Side-chain replacements in a minibinder designed against mung bean non-specific lipid-transfer protein 1

The target was non-specific lipid-transfer protein 1 from Vigna radiata var. radiata, with the sequence: MTCGQVQGNLAQCIGFLQKGGVVPPSCCTGVKNILNSSRTTADRRAVCSCLKAAAGAVRGINPNNAEALPGKCGVNIPYKISTSTNCNSIN

The starting design was an 88-residue minibinder with the sequence: SYEERVRKFEKELMKKLKKVMKMIKEGKSEKEIKKELEKALSELEKKVEGDEELKELYNKLAFYIKGQEPGEILKPEFLEKLKKIINQ

Predicted starting complex, target first:
């Protein structure tokens, strides 16, 4: 999965990531698409790097909303999504 | 109306993207293409200033567009995804 595909899957999440509130169903579909495409350690590390770059692509992302998003979509992510995550530590 | 403002915004977006697509087809460097794209997005950002509904739409589109490599911008899937984002 490319970083362009990661950002395409997360585009509908931007309102929630900035303002909180209701997570649109289309946002959760995108989150699930990313998770389902992250089957190997290399996939998960590549997605992690894309997510760190994506956090810098738009201003006003609330880190607490970014951390809460997987749980609000009913998915379990075994690593923390933040700009400070060491992507090489993800297995 | 919001719908009229979206249609006007979409027209401006497509005009700017067509220029970027032409530059990609002409073989311009990645640096030149990204510079033109950043200019296009900055100009569109100014046009939505003071319009909170269009600003949210702009933020979604800018986020998506900034993540695309030049080769992806020429693919039909790029325009299809843009239209889905615009129509919500």
């Amino acid at each position: 999965m490319t970083c362009g595909q990661v950002q395409g899957n997360l585009a509908q999440c931007i309102g929630f990531l900035q303002k909180g509130g209701v997570v649109p169903p289309s946002c959760c579909t995108g989150v699930k698409n990313i998770l389902n495409s992250s089957r190997t350690t290399a996939d998960r590390r590549a997605v992690c790097s894309c997510l760190k770059a994506a956090a810098g692509a738009v201003r006003g992302i609330n880190p607490n909303n970014a951390e809460a998003l997987p749980g609000k979509c009913g998915v379990n992510i075994p690593y923390k999504i933040s700009t400070s995550t060491n992507c090489n530590s993800i297995n | 109306s919001y719908e009229e403002r979206v249609r006007k915004f979409e027209k401006e977006l497509m005009k700017k993207l067509k220029k970027v697509m032409k530059m990609i087809k002409e073989g311009k460097s990645e640096k030149e293409i990204k510079k033109e794209l950043e200019k296009a997005l900055s100009e569109l950002e100014k046009k939505v200033e003071g319009d909170e509904e269009l600003k949210e739409l702009y933020n979604k589109l800018a986020f998506y567009i900034k993540g695309q490599e030049p080769g992806e911008i020429l693919k039909p899937e790029f325009l299809e995804k843009l239209k889905k984002i615009i129509n919500q």

All structures and effects on binding described here were computed, and none was measured.

The first variant combined the binder replacements Tyr2Phe, Lys66Leu and Gln68Asn, and was predicted to bind less strongly than the starting design. Originally, Lys66 and Gln68 had lain against target Ala57 and Gly4, respectively, each hydrogen bonding to its partner's backbone, while Tyr2 made no lasting contact. Leucine cannot form a side-chain hydrogen bond and asparagine has less reach than glutamine, so either could have been responsible, but the variant could not be placed reliably on the target. The starting design remained the parent sequence, on which the next variant was built.

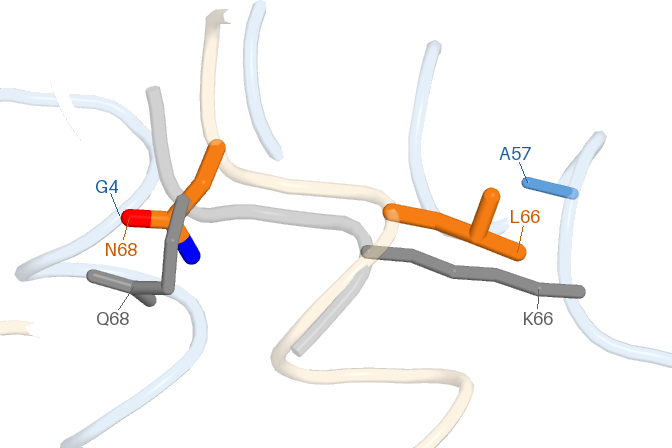
Binder replacements Lys66Leu and Gln68Asn near target Gly4 and Ala57, with old side chains in gray, new ones in orange and target residues in blue. The close-ups each come from a single predicted structure, whose polar contacts are dashed; the text follows the consensus of the predictions, so the two can differ.

In this binder, Ile85Phe alone reduced predicted binding. Ile85, in the fifth helix, had rested against target Ala11, and no dependable arrangement of the complex emerged with phenylalanine. As both side chains are hydrophobic, the size or shape of the ring was the likelier difficulty. Isoleucine was retained.

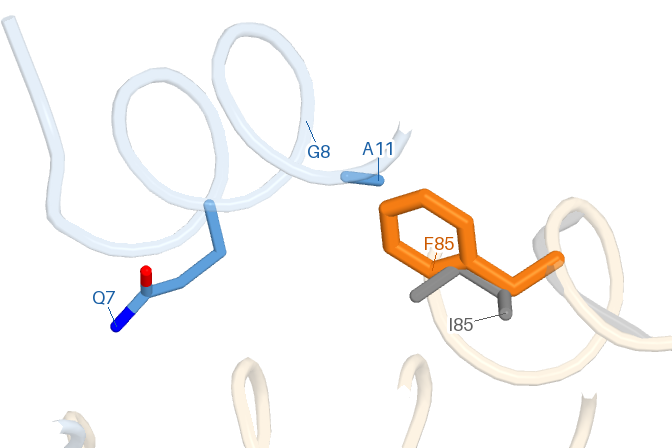
Binder Ile85Phe with target Gln7, Gly8 and Ala11, the old binder superimposed on the new pose.

After Val48Ala, Tyr64Phe, Lys66Leu and Ile86Leu, the binder was expected to hold the target more loosely than the parent sequence did. Binder Val48 and Ile86 had no persistent target contacts, whereas Tyr64 lay against target Gly8. The variant's position was uncertain, and it was discarded. Removal of the Lys66 amine that bonded to target Ala57 was again a plausible cause, although it could not be separated from the other changes.

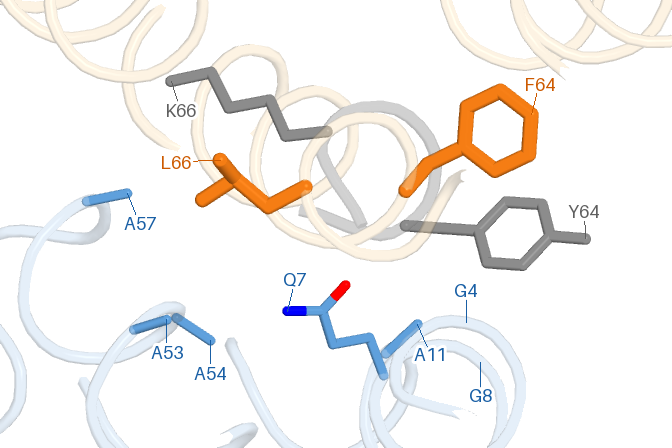
Binder Lys66Leu and Tyr64Phe among target residues including Gly4, Gly8, Ala11 and Ala57.

The Tyr64Leu replacement was roughly neutral with respect to predicted affinity. Where tyrosine had packed against target Gly8, leucine only grazed Gly8 and Ala11. Elsewhere, binder Glu72 gained a hydrogen bond to target Thr2, while binder Lys60 and Lys81 lost theirs to target Gln12 and the Gly8 backbone, and binder Ile85 no longer rested on target Ala11. The aromatic ring thus seemed dispensable, but the parent sequence was kept.

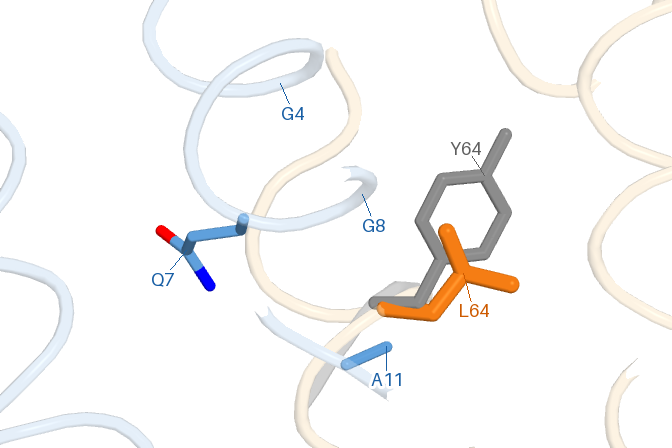
Binder Tyr64Leu beside target Gly4, Gln7, Gly8 and Ala11.

Given Phe63Ile, Lys66Leu and Gln88Ala, modelled binding dropped. Binder Phe63, in the third helix, had nestled among target Gln7, Leu10, Ala11, Ile14, Ala54, Ala57 and Val58, and its backbone hydrogen bonded to Gln7. Binder Gln88 had only brushed target Gln12. The smaller, branched isoleucine may have filled the largely nonpolar site poorly, but the new contacts could not be established, and Lys66 had been removed as well. None of these replacements was kept.

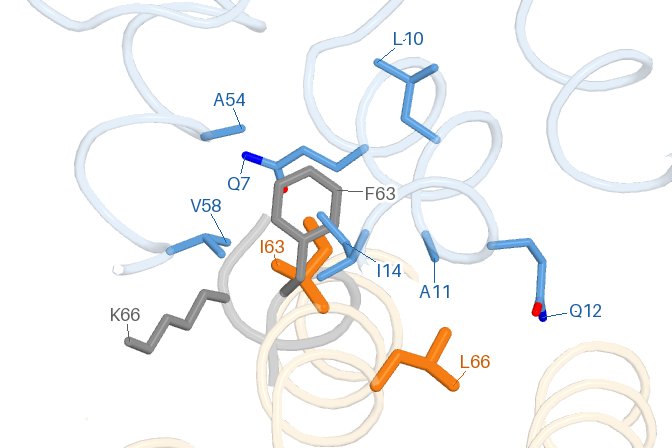
Binder Phe63Ile and Lys66Leu with target residues including Leu10, Ala11, Ile14, Ala54 and Val58.

Bearing Glu10Lys, Phe63Ile and Lys75Asp, the binder was predicted to bind far less strongly than the parent sequence. No trustworthy binding geometry was found, and the variant was set aside. Because Lys66 was intact and neither Glu10 nor Lys75 had steadily touched the target, suspicion fell on the loss of the Phe63 ring, although the two charge reversals could have acted indirectly.

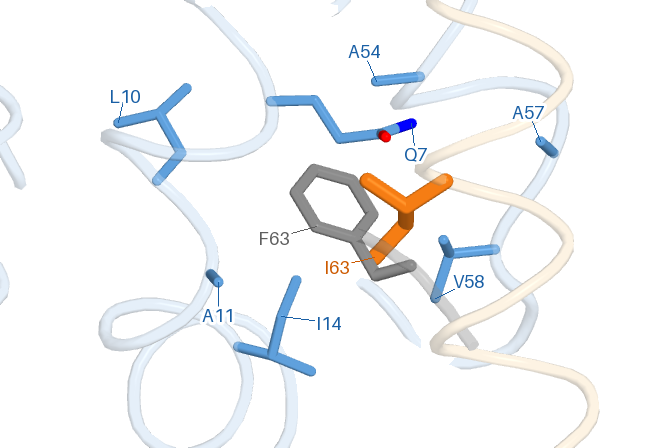
Binder Phe63Ile with target Gln7, Leu10, Ala11, Ile14, Ala54, Ala57 and Val58.

Together, Asn59Met, Lys60Thr and Ile85His reduced computed binding. In the parent sequence, Asn59 had leaned on target Val58, Lys60 had hydrogen bonded to target Gln12, and Ile85 had met target Ala11. Threonine may have been too short to substitute for lysine, and histidine too polar to suit an alanine methyl group, but the modelled complex was too uncertain to tell. The parent sequence was unchanged.

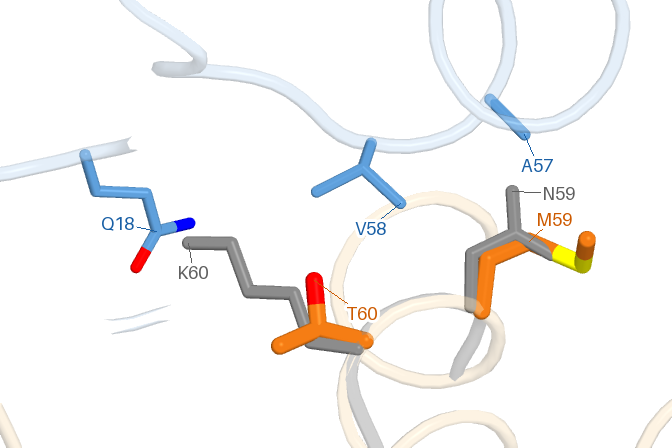
Binder Asn59Met and Lys60Thr with target Gln18, Ala57 and Val58, the old binder overlaid on the new pose.

After Ile24Val, Lys55Leu, Asn59Asp and Gln68Phe, the binder was predicted to hold the target more tightly than the parent sequence did. At binder position 59, packing against target Val58 gave way to a hydrogen bond with target Gln18, whose amide is a good donor for a carboxylate. Binder Phe68 still lay against target Gly4, though without the hydrogen bond that glutamine had made. Glycine leaves the helix backbone exposed, which may suit a flat ring. Binder positions 24 and 55 made no steady target contact before or after. No single replacement could be credited, and all four entered the parent sequence.

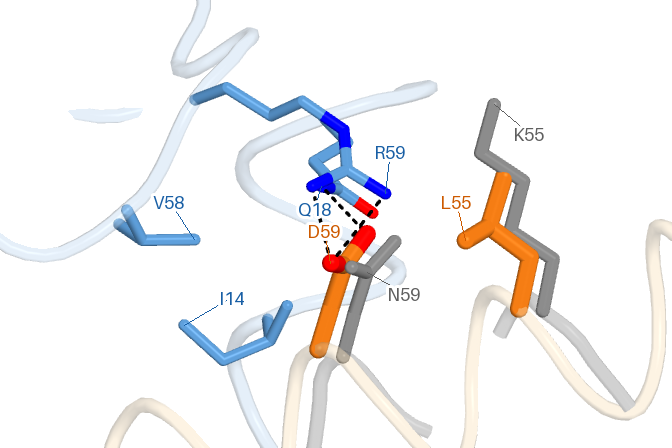
Binder Asn59Asp and Lys55Leu with target Ile14, Gln18, Val58 and Arg59.

The combination of Met21Arg, Ser42Lys and Tyr64Leu enhanced predicted affinity over this new parent sequence. Binder Leu64 only skimmed target Gly8, against which tyrosine had packed, and binder positions 21 and 42 remained without regular target contacts. Since Tyr64Leu alone had been neutral in the earlier background, the other replacements may have helped through the binder's charge or fold, but the contacts did not explain the gain. All three were carried forward.

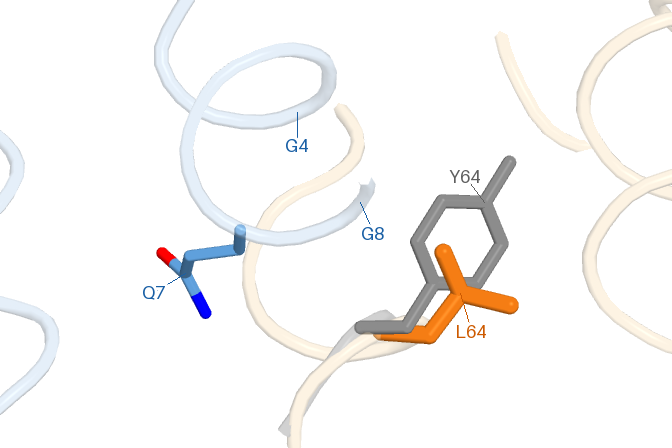
Binder Tyr64Leu beside target Gly4, Gln7 and Gly8.

With Glu30Asp, computed binding rose slightly. The replacement shortened a side chain in the binder's second helix while preserving its negative charge. Neither residue consistently touched the target, so the interface offered no explanation for this small effect. Asp30 was adopted into the parent sequence.

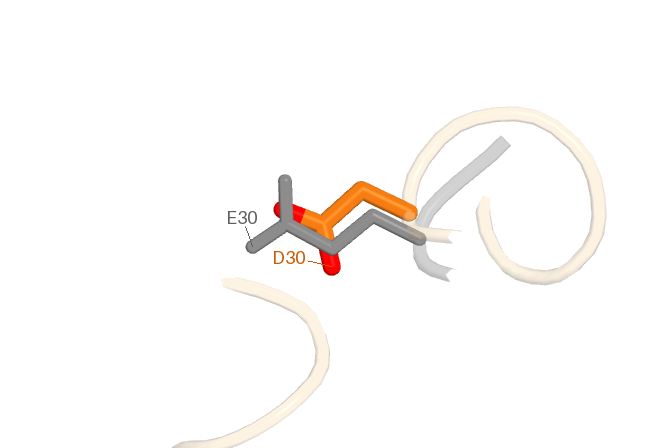
Binder Glu30Asp, with no target residue near enough to be drawn.

Bearing Asp51Asn, Asp59Asn, Leu61Glu and Lys81Glu, the binder was expected to bind less strongly. In the current parent sequence, binder Asp59 formed both the hydrogen bond to target Gln18 and a salt bridge to target Arg59. The neutral asparagine made neither, and only glanced off target Ile14, Gln18 and Val58. Binder Lys81 had packed against target Gly8, which glutamate scarcely reached, while binder positions 51 and 61 had no stable target contacts in either form. Elsewhere, binder Glu56 lost its packing against target Gly15, and binder Lys60 left target Ile14 to lie against and hydrogen bond with target Gln12. Loss of the Asp59 charge was a reasonable explanation, though it was not tested alone. The variant was not retained.

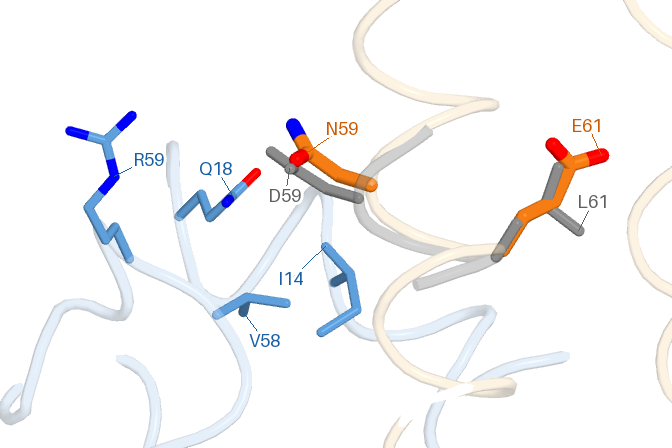
Binder Asp59Asn and Leu61Glu with target Ile14, Gln18, Val58 and Arg59.

On its own, Phe63Val greatly reduced predicted binding. The ring had sat among target Gln7, Leu10, Ala11, Ile14, Ala54 and Val58, and with valine the binder had no well-defined placement. This variant isolated position 63 and suggested that hydrophobicity was not enough there. Valine, like isoleucine, is smaller and branched close to the backbone, and probably could not span the patch as the ring did. Phenylalanine was kept.

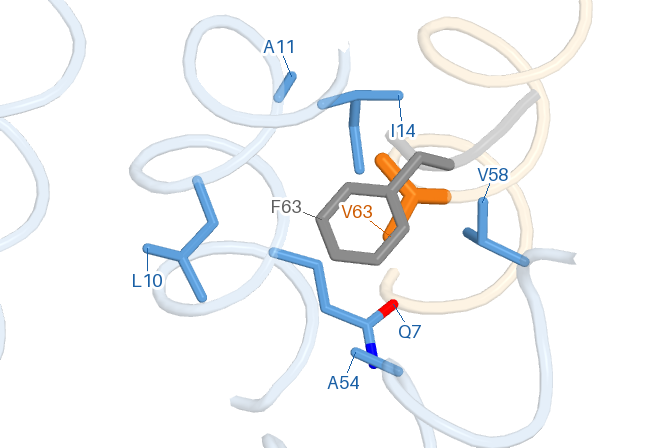
Binder Phe63Val with target Gln7, Leu10, Ala11, Ile14, Ala54 and Val58.

After Phe63Ser, Lys66Ile and Lys81Gln, the modelled binder held the target far more loosely than the parent sequence did. These replacements exchanged the central ring for a small polar group, removed the amine that bonded to the backbone of target Ala57, and altered a side chain resting on target Gly8. The new contacts could not be assigned with confidence. In light of Phe63Val, the missing ring may have been sufficient cause, and the variant was rejected.

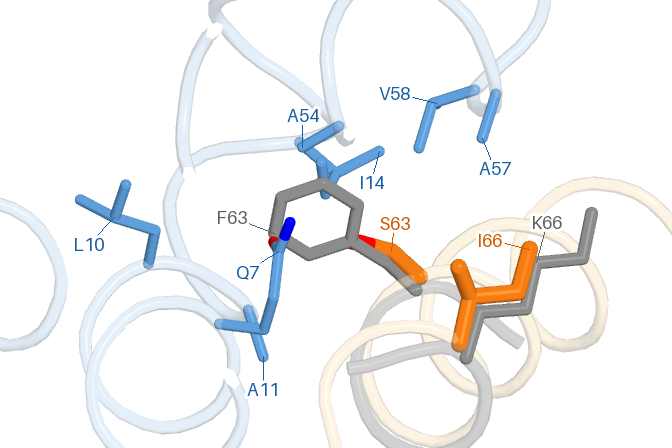
Binder Phe63Ser and Lys66Ile with target residues including Leu10, Ile14, Ala54, Ala57 and Val58.

The Phe68Thr replacement sharply reduced predicted affinity. Binder Phe68, in the loop after the third helix, had covered target Gly4, whereas the threonine variant yielded no reliable complex. Glutamine had also reached this glycine, so the position appeared to need a side chain long or broad enough to meet the target backbone. Phe68 stayed in place.

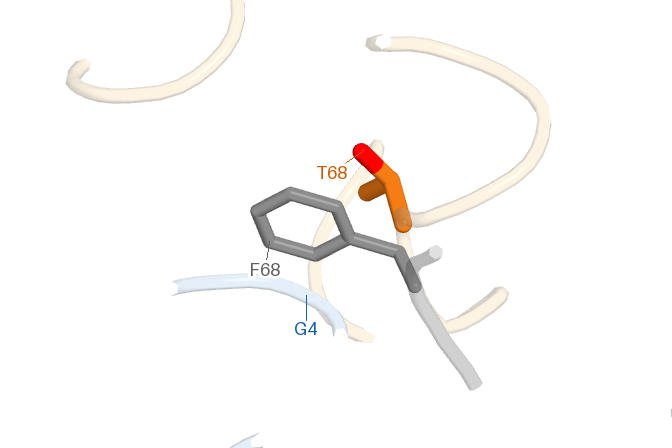
Binder Phe68Thr beside target Gly4.

The best design therefore carried Met21Arg, Ile24Val, Glu30Asp, Ser42Lys, Lys55Leu, Asn59Asp, Tyr64Leu and Gln68Phe. It was predicted to bind far better than the starting design, although its interface was modelled with only moderate confidence. Its sequence was: SYEERVRKFEKELMKKLKKVRKMVKEGKSDKEIKKELEKALKELEKKVEGDEELLELYDKLAFLIKGFEPGEILKPEFLEKLKKIINQ

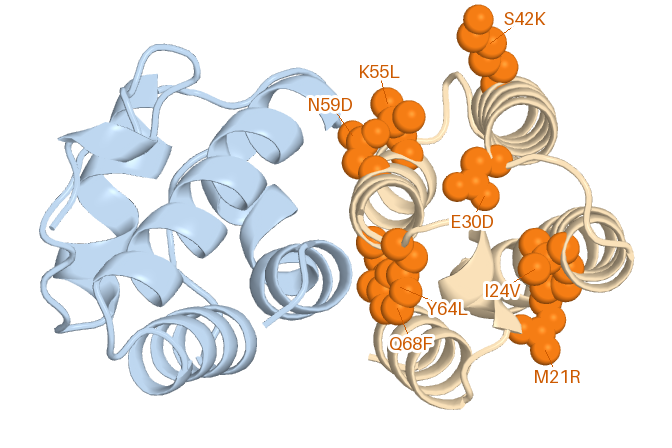
The whole final complex, with the target in pale blue, the binder in pale orange and side chains that differ from the start as orange spheres.

Taken together, the predictions favored a binder that presented two aromatic rings from its third helix and the adjoining loop. Phe63 occupied the nonpolar patch around target Leu10, Ala11, Ile14, Ala54 and Val58, and Phe68 lay over target Gly4, to which binder Gly67 made a backbone-to-backbone hydrogen bond. They also favored an aspartate at binder position 59 for target Gln18 and Arg59, and a lysine at binder position 66 for the backbone of target Ala57, although both preferences rested on combined replacements. Binder Glu45 paired with target Arg59, and binder Glu52 and Glu56 with target Lys19, suggesting a role for acidic side chains that no variant tested. Isoleucine suited binder position 85, against target Ala11, while position 64 accepted tyrosine or leucine. The predictions argued most clearly against smaller side chains at binder position 63, threonine at 68 and phenylalanine at 85.